Q: The target is an ArsR family transcriptional regulator from Thermoproteota.

Target sequence: MYNKDIVLHKLYEDDEVVVVVAPNEDQLRDIILRLLRERPMTVRELHSILSGLASEDKIRYALNRLAEEGIVESDEEGRYYAYYV

Starting minibinder sequence: SLSFSELSPELRKILNKFKKATRKYRKKIKKDPEEAERKIKETFKDIKNVLEIVVFLNLDGNVRVSLELEVEQGGKRLRVIIVRVIPLNQ

Here is the predicted structure of the unmutated complex.
């Protein structure tokens, strides 16, 4: 589970599974932006952190929205960079 | 966190089924995550509040199995995700 700055509402946990409240689109957007502010990442790197919580398609959708808003941009290798806020 | 008995009956039923499926397909999950995903989806095909099932080989060398569902818990309808992590080397 990514560090405590990512707020995930854990409902239940045992030795086999964790159950969490699913992040909505706004929560996922915030999580992705916080991750990108730590360092630039590709979709694959973001997904490796968020696997089980968000699909690559959901991550791409959030990134496309952030790029349309002028908050992030990508390079030719597919790494996303967050602008300062 | 809640105890198992504090989960709604609906969530407990699906959680137990998820555990059984991920135990049953443990070897398939490691060897062929895409086929395991299909088998697990088939297991849950008749459960309408299951929204998504993913079996994904993560960059960290673990396979993550997730099931997203809508369920009543604490008097609210929530979207929740059940996650199991299966290490490849164990």
């Amino acid at each position: 589970m990514y560090n405590k700055d990512i707020v995930l509402h854990k409902l239940y946990e045992d030795d086999e599974v964790v159950v969490v409240v699913a992040p909505n689109e706004d929560q996922l957007r915030d999580i992705i932006l916080r991750l990108l502010r730590e360092r630039p990442m590709t979709v694959r790197e973001l997904h490796s952190i968020l696997s089980g919580l968000a699909s690559e398609d959901k991550i791409r959708y959030a990134l496309n929205r952030l790029a349309e808003e002028g908050i992030v941009e990508s390079d030719e290798e597919g790494r996303y960079y967050a602008y300062y806020v | 966190s809640l105890s198992f008995s504090e989960l709604s009956p609906e969530l407990r039923k699906i959680l137990n089924k998820f555990k059984k499926a991920t135990r049953k397909y443990r070897k398939k999950i490691k060897k062929d995550p895409e086929e395991a995903e299909r088998k697990i989806k088939e297991t849950f095909k008749d459960i309408k509040n299951v929204l998504e099932i993913v079996v994904f080989l993560n960059l960290d060398g673990n396979v993550r199995v997730s099931l997203e569902l809508e369920v009543e818990q604490g008097g609210k309808r929530l979207r929740v995700i059940i996650v199991r992590v299966i290490p490849l080397n164990q």

All structures and effects on binding here come from computed models of the complex, not from measurements.

The binder's N58 hydrogen bonds to the backbone of target S48. What does the mutation N58S do?

A: Predicted affinity is about the same, so the starting design remains the current lead. The shorter serine only grazes target S48, which suggests that the hydrogen bond contributes little.

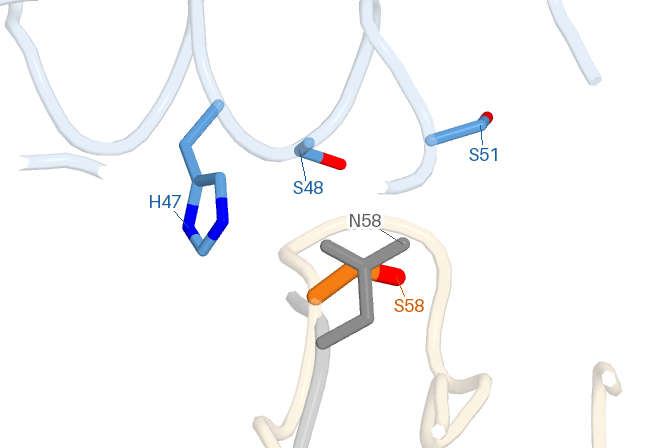
N58S is shown near target H47, S48 and S51, with the old side chain gray, the new one orange and target residues blue. Each close-up shows one of several predicted models, with close polar atoms joined by dashes; the text counts only contacts that most of the models share.

Q: Binder R23, in the first helix, forms a salt bridge with target E16, and binder loop residue L59 rests against target S48. What about R23D with L59S?

A: The pair leaves predicted affinity essentially unchanged and is not kept. The aspartate puts a like charge near target E16, the serine makes no lasting contact, and binder R84 gains contact with target V17. Neither original interaction seems essential.

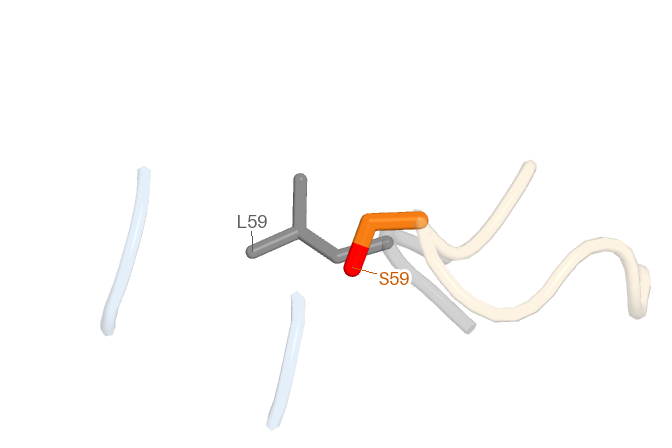
L59S is shown with the old binder laid onto the new pose and no target residue close enough to draw.

Q: In the binder's third strand, L78 brushes target V21, while R79 lies against target A22 and hydrogen bonds to the backbones of A22 and P23. How do L78I and R79M fare?

A: This variant is level with the current lead in predicted affinity. The isoleucine lightly contacts target L11 and V21. The methionine keeps only the backbone pairing with target A22, which needs no particular side chain and may be what matters here.

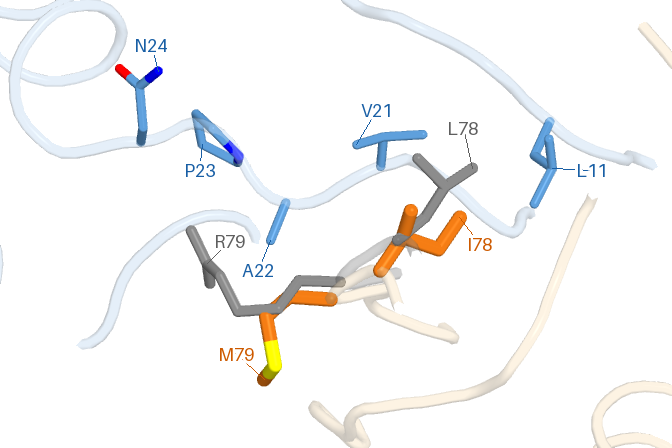
L78I and R79M are shown with target L11, V21, A22, P23 and N24.

Q: F56, in the binder's first strand, sits against target H47 and S51. What happens with F56N?

A: There is no appreciable change in predicted affinity. Asparagine still meets target S51 but loses H47, and binder N58 loses its bond to the backbone of target S48. The aromatic ring appears dispensable in this setting.

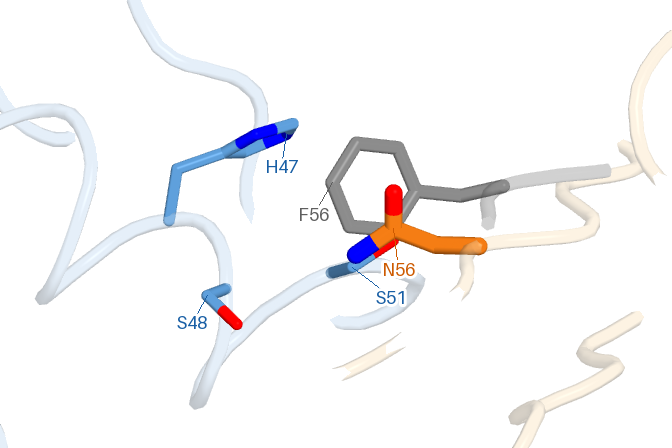
F56N is shown with target H47, S48 and S51.

Q: Binder I81, in the third strand, pairs with the backbone of target V20 and nestles against A22, G52 and L53. What does I81S do?

A: Predicted affinity holds steady. Serine keeps the strand pairing and hydrogen bonds to the backbone of target G52, which may offset the lost nonpolar contact.

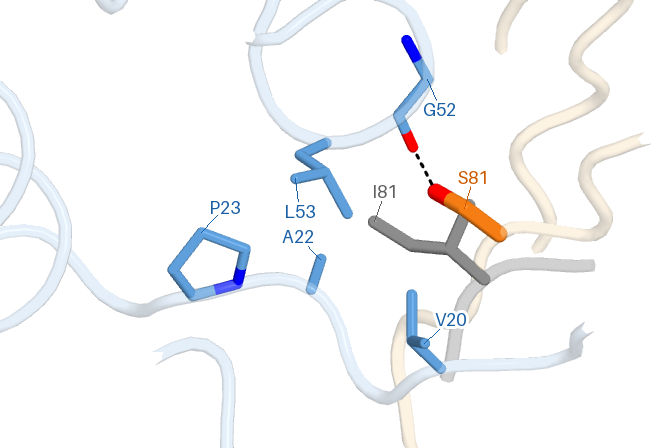
I81S is shown with target V20, A22, P23, G52 and L53.

Q: Besides contacting target A22 and P23, binder R79 sits near the like charge of target K58. What about R79H alone?

A: Again, predicted affinity is similar. Histidine keeps only the backbone pairing with target A22. The salt bridge from binder E68 to target K58 disappears, as does the bond from binder N58 to target S48. Reduced charge repulsion might balance these losses, or they may simply matter little.

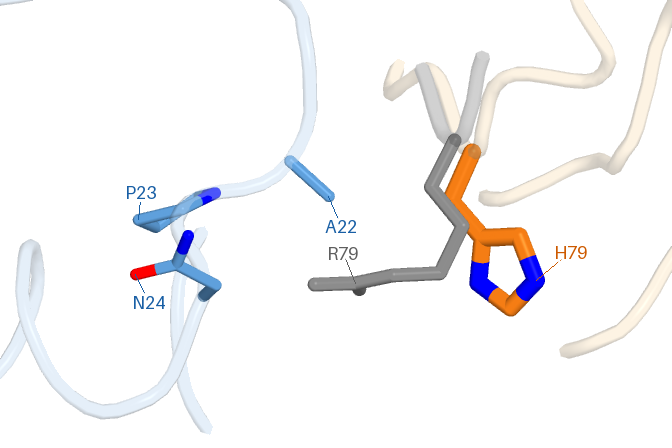
R79H is shown with target A22, P23 and N24.

Q: R23K and N58F change the binder residues that bridge to target E16 and bond to target S48. How does that variant compare?

A: It roughly matches the starting design in predicted affinity, so the start is still the current lead. Lysine preserves the positive charge and the salt bridge. Phenylalanine cannot make asparagine's hydrogen bond and only skims target S48.

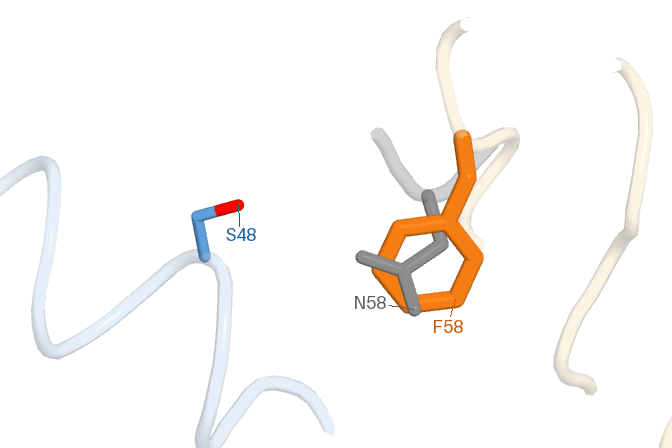
N58F is shown with target S48, the old binder laid onto the new pose.

Q: Binder Q73, in the second strand, has no stable target contact. Binder V83, in the third, pairs with the backbone of target V18 and touches G52. What do Q73E and V83I do?

A: Predicted affinity is higher, and this variant becomes the current lead. The isoleucine keeps the backbone pairing, and the glutamate just reaches target L11. Elsewhere, binder F56 gains contact with target G52, and binder L59 with target E45. A larger branched side chain may settle the sheet differently against the target, but neither mutation is tested alone.

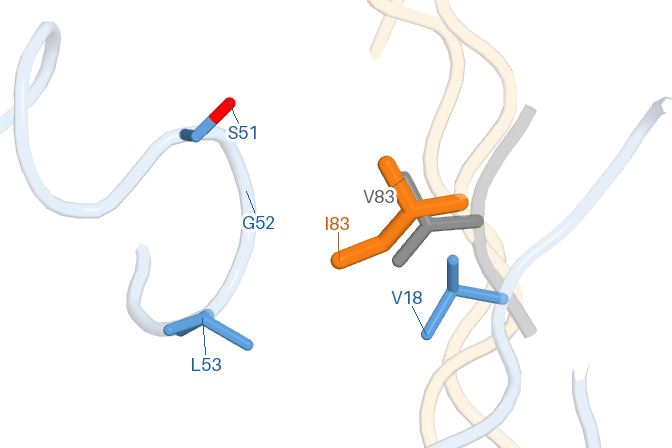
V83I is shown with target V18, S51, G52 and L53.

Q: V54, in the binder's first strand, makes no consistent contact with the target. What about V54E?

A: This mutation gives higher predicted affinity and is carried forward. Glutamate hydrogen bonds to target H47 and the backbone of G52. Nearby, binder N58 switches its hydrogen bonding from target S48 to S51, binder F56 shifts from target G52 to S48, and binder R64 bonds to the backbone of target M1. The likely explanation is that a longer, polar side chain reaches partners that valine cannot.

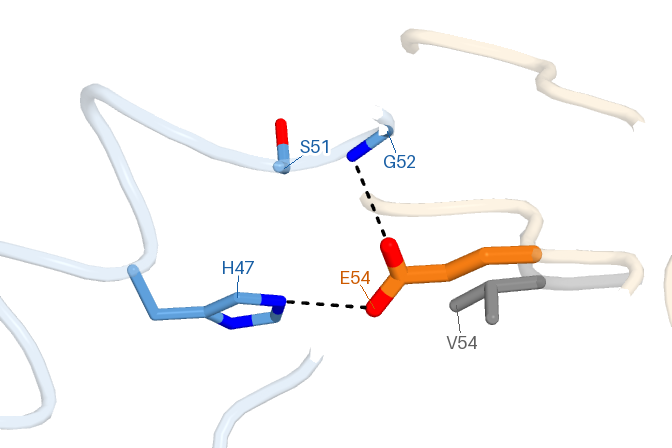
V54E is shown with target H47, S51 and G52.

Q: Binder L59 now leans on target S48 and bonds to it through its own backbone. What does L59S do by itself?

A: Predicted affinity hardly moves, and leucine stays. Serine has only marginal contact with target S48, and binder R64 loses its bond to that residue's backbone. As before, this loop does not appear to need a large nonpolar side chain.

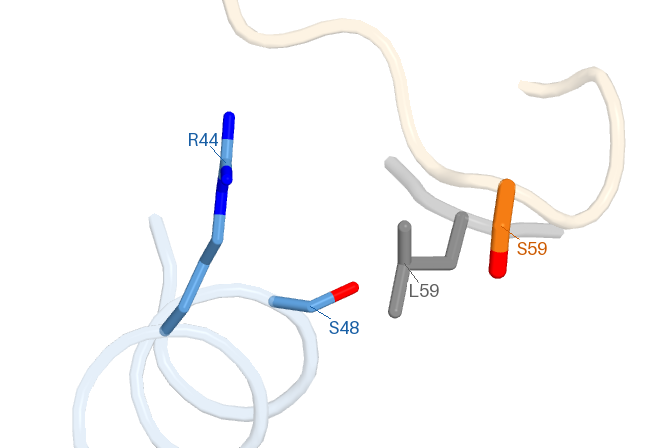
L59S is shown with target R44 and S48.

Q: Binder E54 bonds to target H47 and G52, and binder S66, in the second strand, lies against that same glycine. How do E54D and S66T fare?

A: Predicted affinity is far lower, so neither is kept. Aspartate loses both hydrogen bonds and only grazes target G52, while threonine maintains contact with it. Binder R64 also loses its bond to target M1. Aspartate has glutamate's charge but is one carbon shorter, so lost reach is a plausible cause, although threonine's added bulk could contribute.

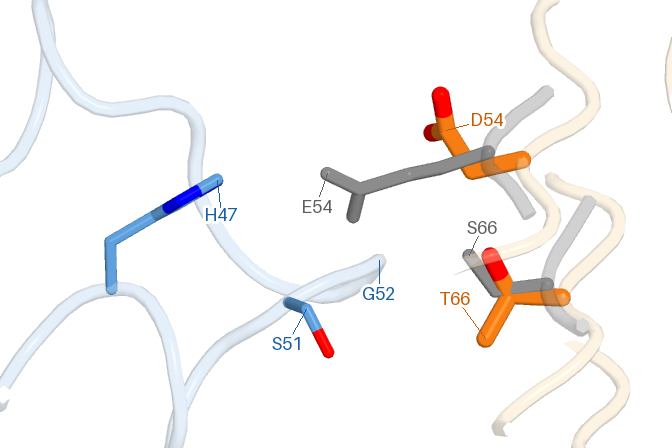
E54D and S66T are shown with target H47, S51 and G52.

Q: Binder R64, in the second strand, bonds to the backbones of target M1, S48, I49 and S51, bonds to the S51 side chain and touches Y2. Binder E73 has no lasting contact. What about R64I with E73Q?

A: The result is higher predicted affinity and a new current lead. Isoleucine rests against target S51, and the restored glutamine has no regular partner. Binder E52 gains a hydrogen bond to target S55 and a salt bridge with target K58. Binder E54 now meets target S55 but loses its bond to G52, while binder F56 and I83 lose contact with target S48 and Y2, respectively.

Replacing a long, flexible arginine with a compact residue suited to strands may let the sheet sit more favorably, despite the lost hydrogen bonds. The two mutations are not separated, however.

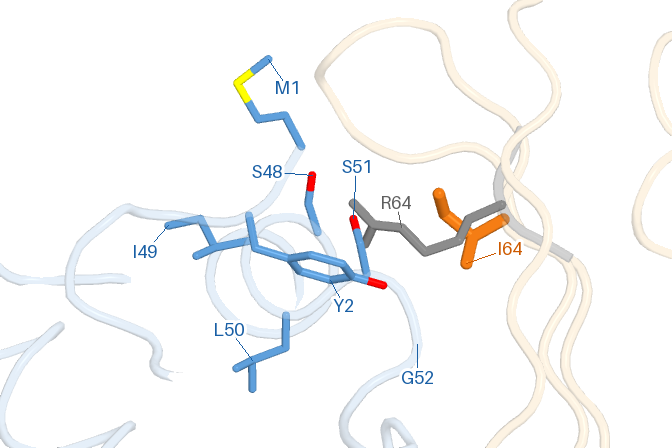
R64I is shown with target M1, Y2, S48, I49, L50, S51 and G52.

Q: L7, in the binder's opening loop, contacts target Y12. What does L7F do?

A: It makes little difference to predicted affinity and is not adopted. Phenylalanine also lies against target Y12, while binder V80 loses contact with target V19. Either nonpolar side chain seems adequate.

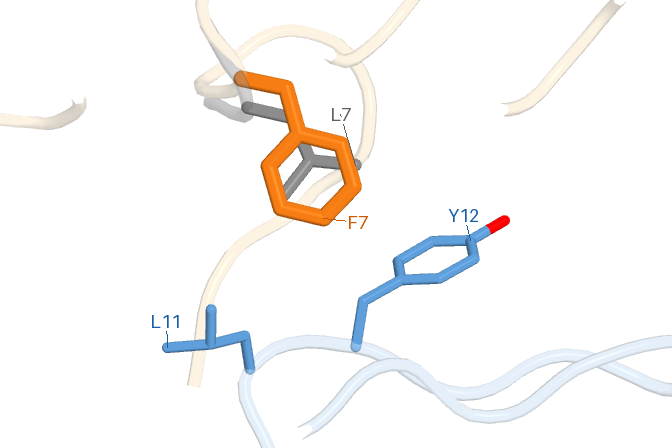
L7F is shown with target L11 and Y12.

Q: Binder R79 still contacts target A22 and P23, close to K58. What happens with R79N?

A: Predicted affinity is comparable, so arginine remains. Asparagine retains just the backbone pairing with target A22. Binder E52 loses its salt bridge with target K58, and binder N58 regains hydrogen bonds to target S48. Every replacement at this position preserves the strand pairing, which may explain the tolerance.

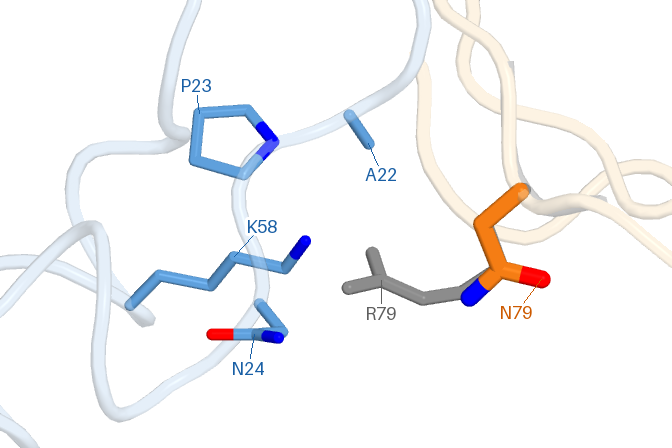
R79N is shown with target A22, P23, N24 and K58.

Q: K19, in the binder's first helix, forms a salt bridge with target D14 and lies along E16 and V17. How does K19H compare?

A: The current lead stands, with predicted affinity about equal. Histidine hydrogen bonds to target D14 and E16 and still touches E16 and V17, though binder L15 loses contact with target V17 and V19. Hydrogen bonds can apparently stand in for the salt bridge at this acidic loop.

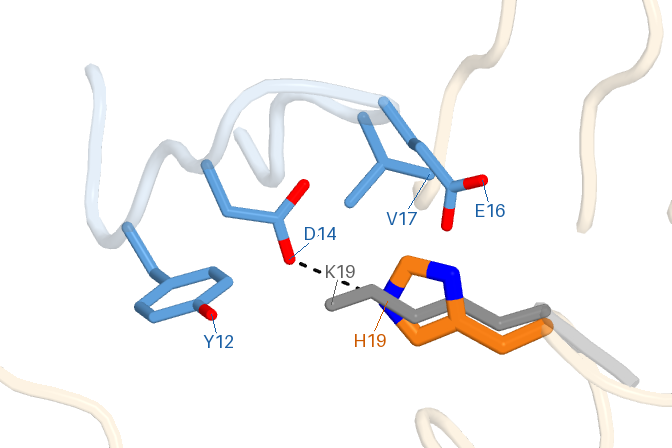
K19H is shown with target Y12, D14, E16 and V17.

Q: In the same helix, binder L15 fits against target Y12, V17 and V19. What about L15V?

A: No clear shift in predicted affinity follows, and leucine is retained. The smaller valine scarcely reaches target V17 and V19. The contacts do not explain why that loss costs so little.

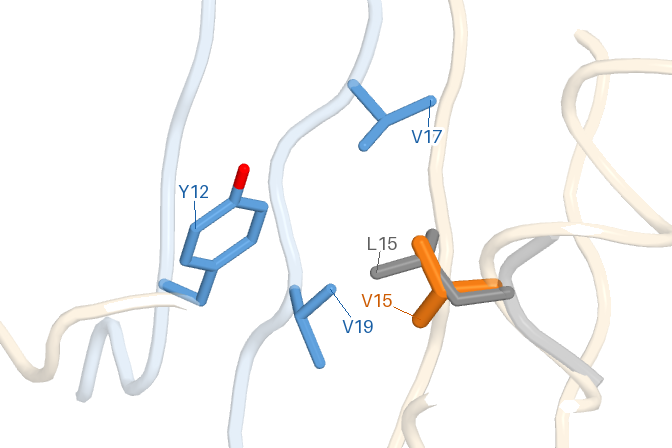
L15V is shown with target Y12, V17 and V19.

Q: And if L15V, at that same nonpolar patch, comes with T43V, at a position in the binder's second helix that has no stable target contact?

A: Predicted affinity stays near that of the current lead, so neither mutation is carried forward. Binder V15 again just brushes target V17 and V19, and binder V43 does not engage the target, which probably explains why it adds nothing evident.

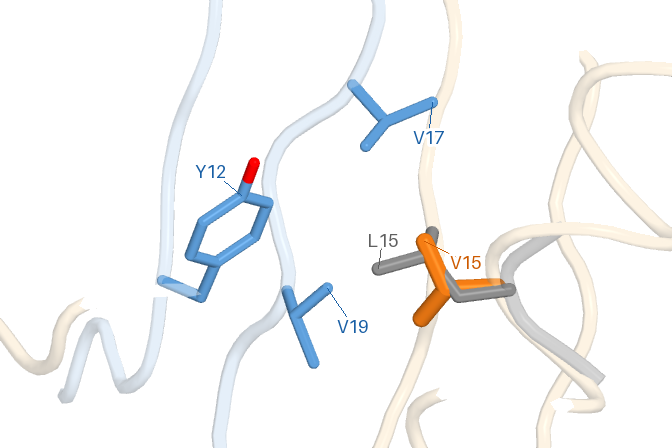
L15V, from the variant that also carries T43V, is shown with target Y12, V17 and V19.

Q: Which design is best overall?

A: It is the variant carrying V54E, R64I and V83I, with position 73 back to glutamine. Its predicted affinity is far higher than the starting design's, and its interface is modelled with confidence.

Final sequence: SLSFSELSPELRKILNKFKKATRKYRKKIKKDPEEAERKIKETFKDIKNVLEIEVFLNLDGNVIVSLELEVEQGGKRLRVIIIRVIPLNQ

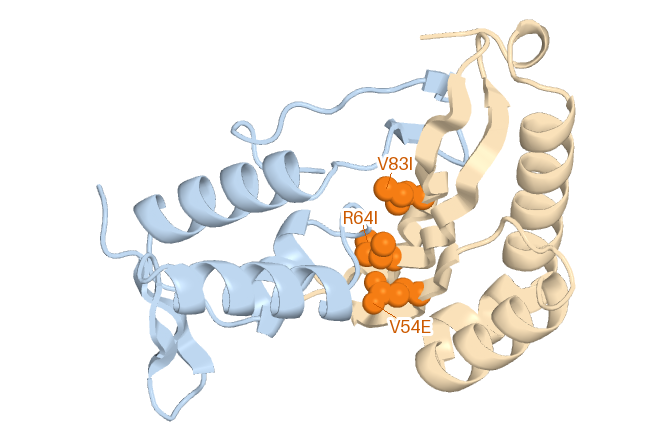
The whole final complex is shown with the target pale blue, the binder pale orange and the side chains that differ from the start as orange spheres.

Q: What does this target want from a binder?

A: The predictions favor a strand whose positions 79, 81 and 83 pair with the backbones of target A22, V20 and V18. Side chains can vary at binder positions 79 and 81, while isoleucine at 83 belongs to a favorable pair of mutations.

The clearest preference is for glutamate at binder position 54, long enough to hydrogen bond to target H47 and nearby backbone, that of target E56 in the final model. Around it, the best design places a compact nonpolar residue at binder position 64 against target S51, and the acidic binder residues E52 and E68 beside target K58.

Nonpolar binder residues F4, L7, L15, F18, V80 and I82 cover target Y12, V17 and V19, while binder K19, R23 and R84 meet the acidic target D14 and E16. The substitutions tried in these groups are tolerated, as are those at binder positions 56, 58 and 59.

The main thing the predictions disfavor is shortening binder E54 to aspartate together with S66T. They also caution against keeping a residue for its hydrogen bonds alone, since the design with the highest predicted affinity does without those of binder R64.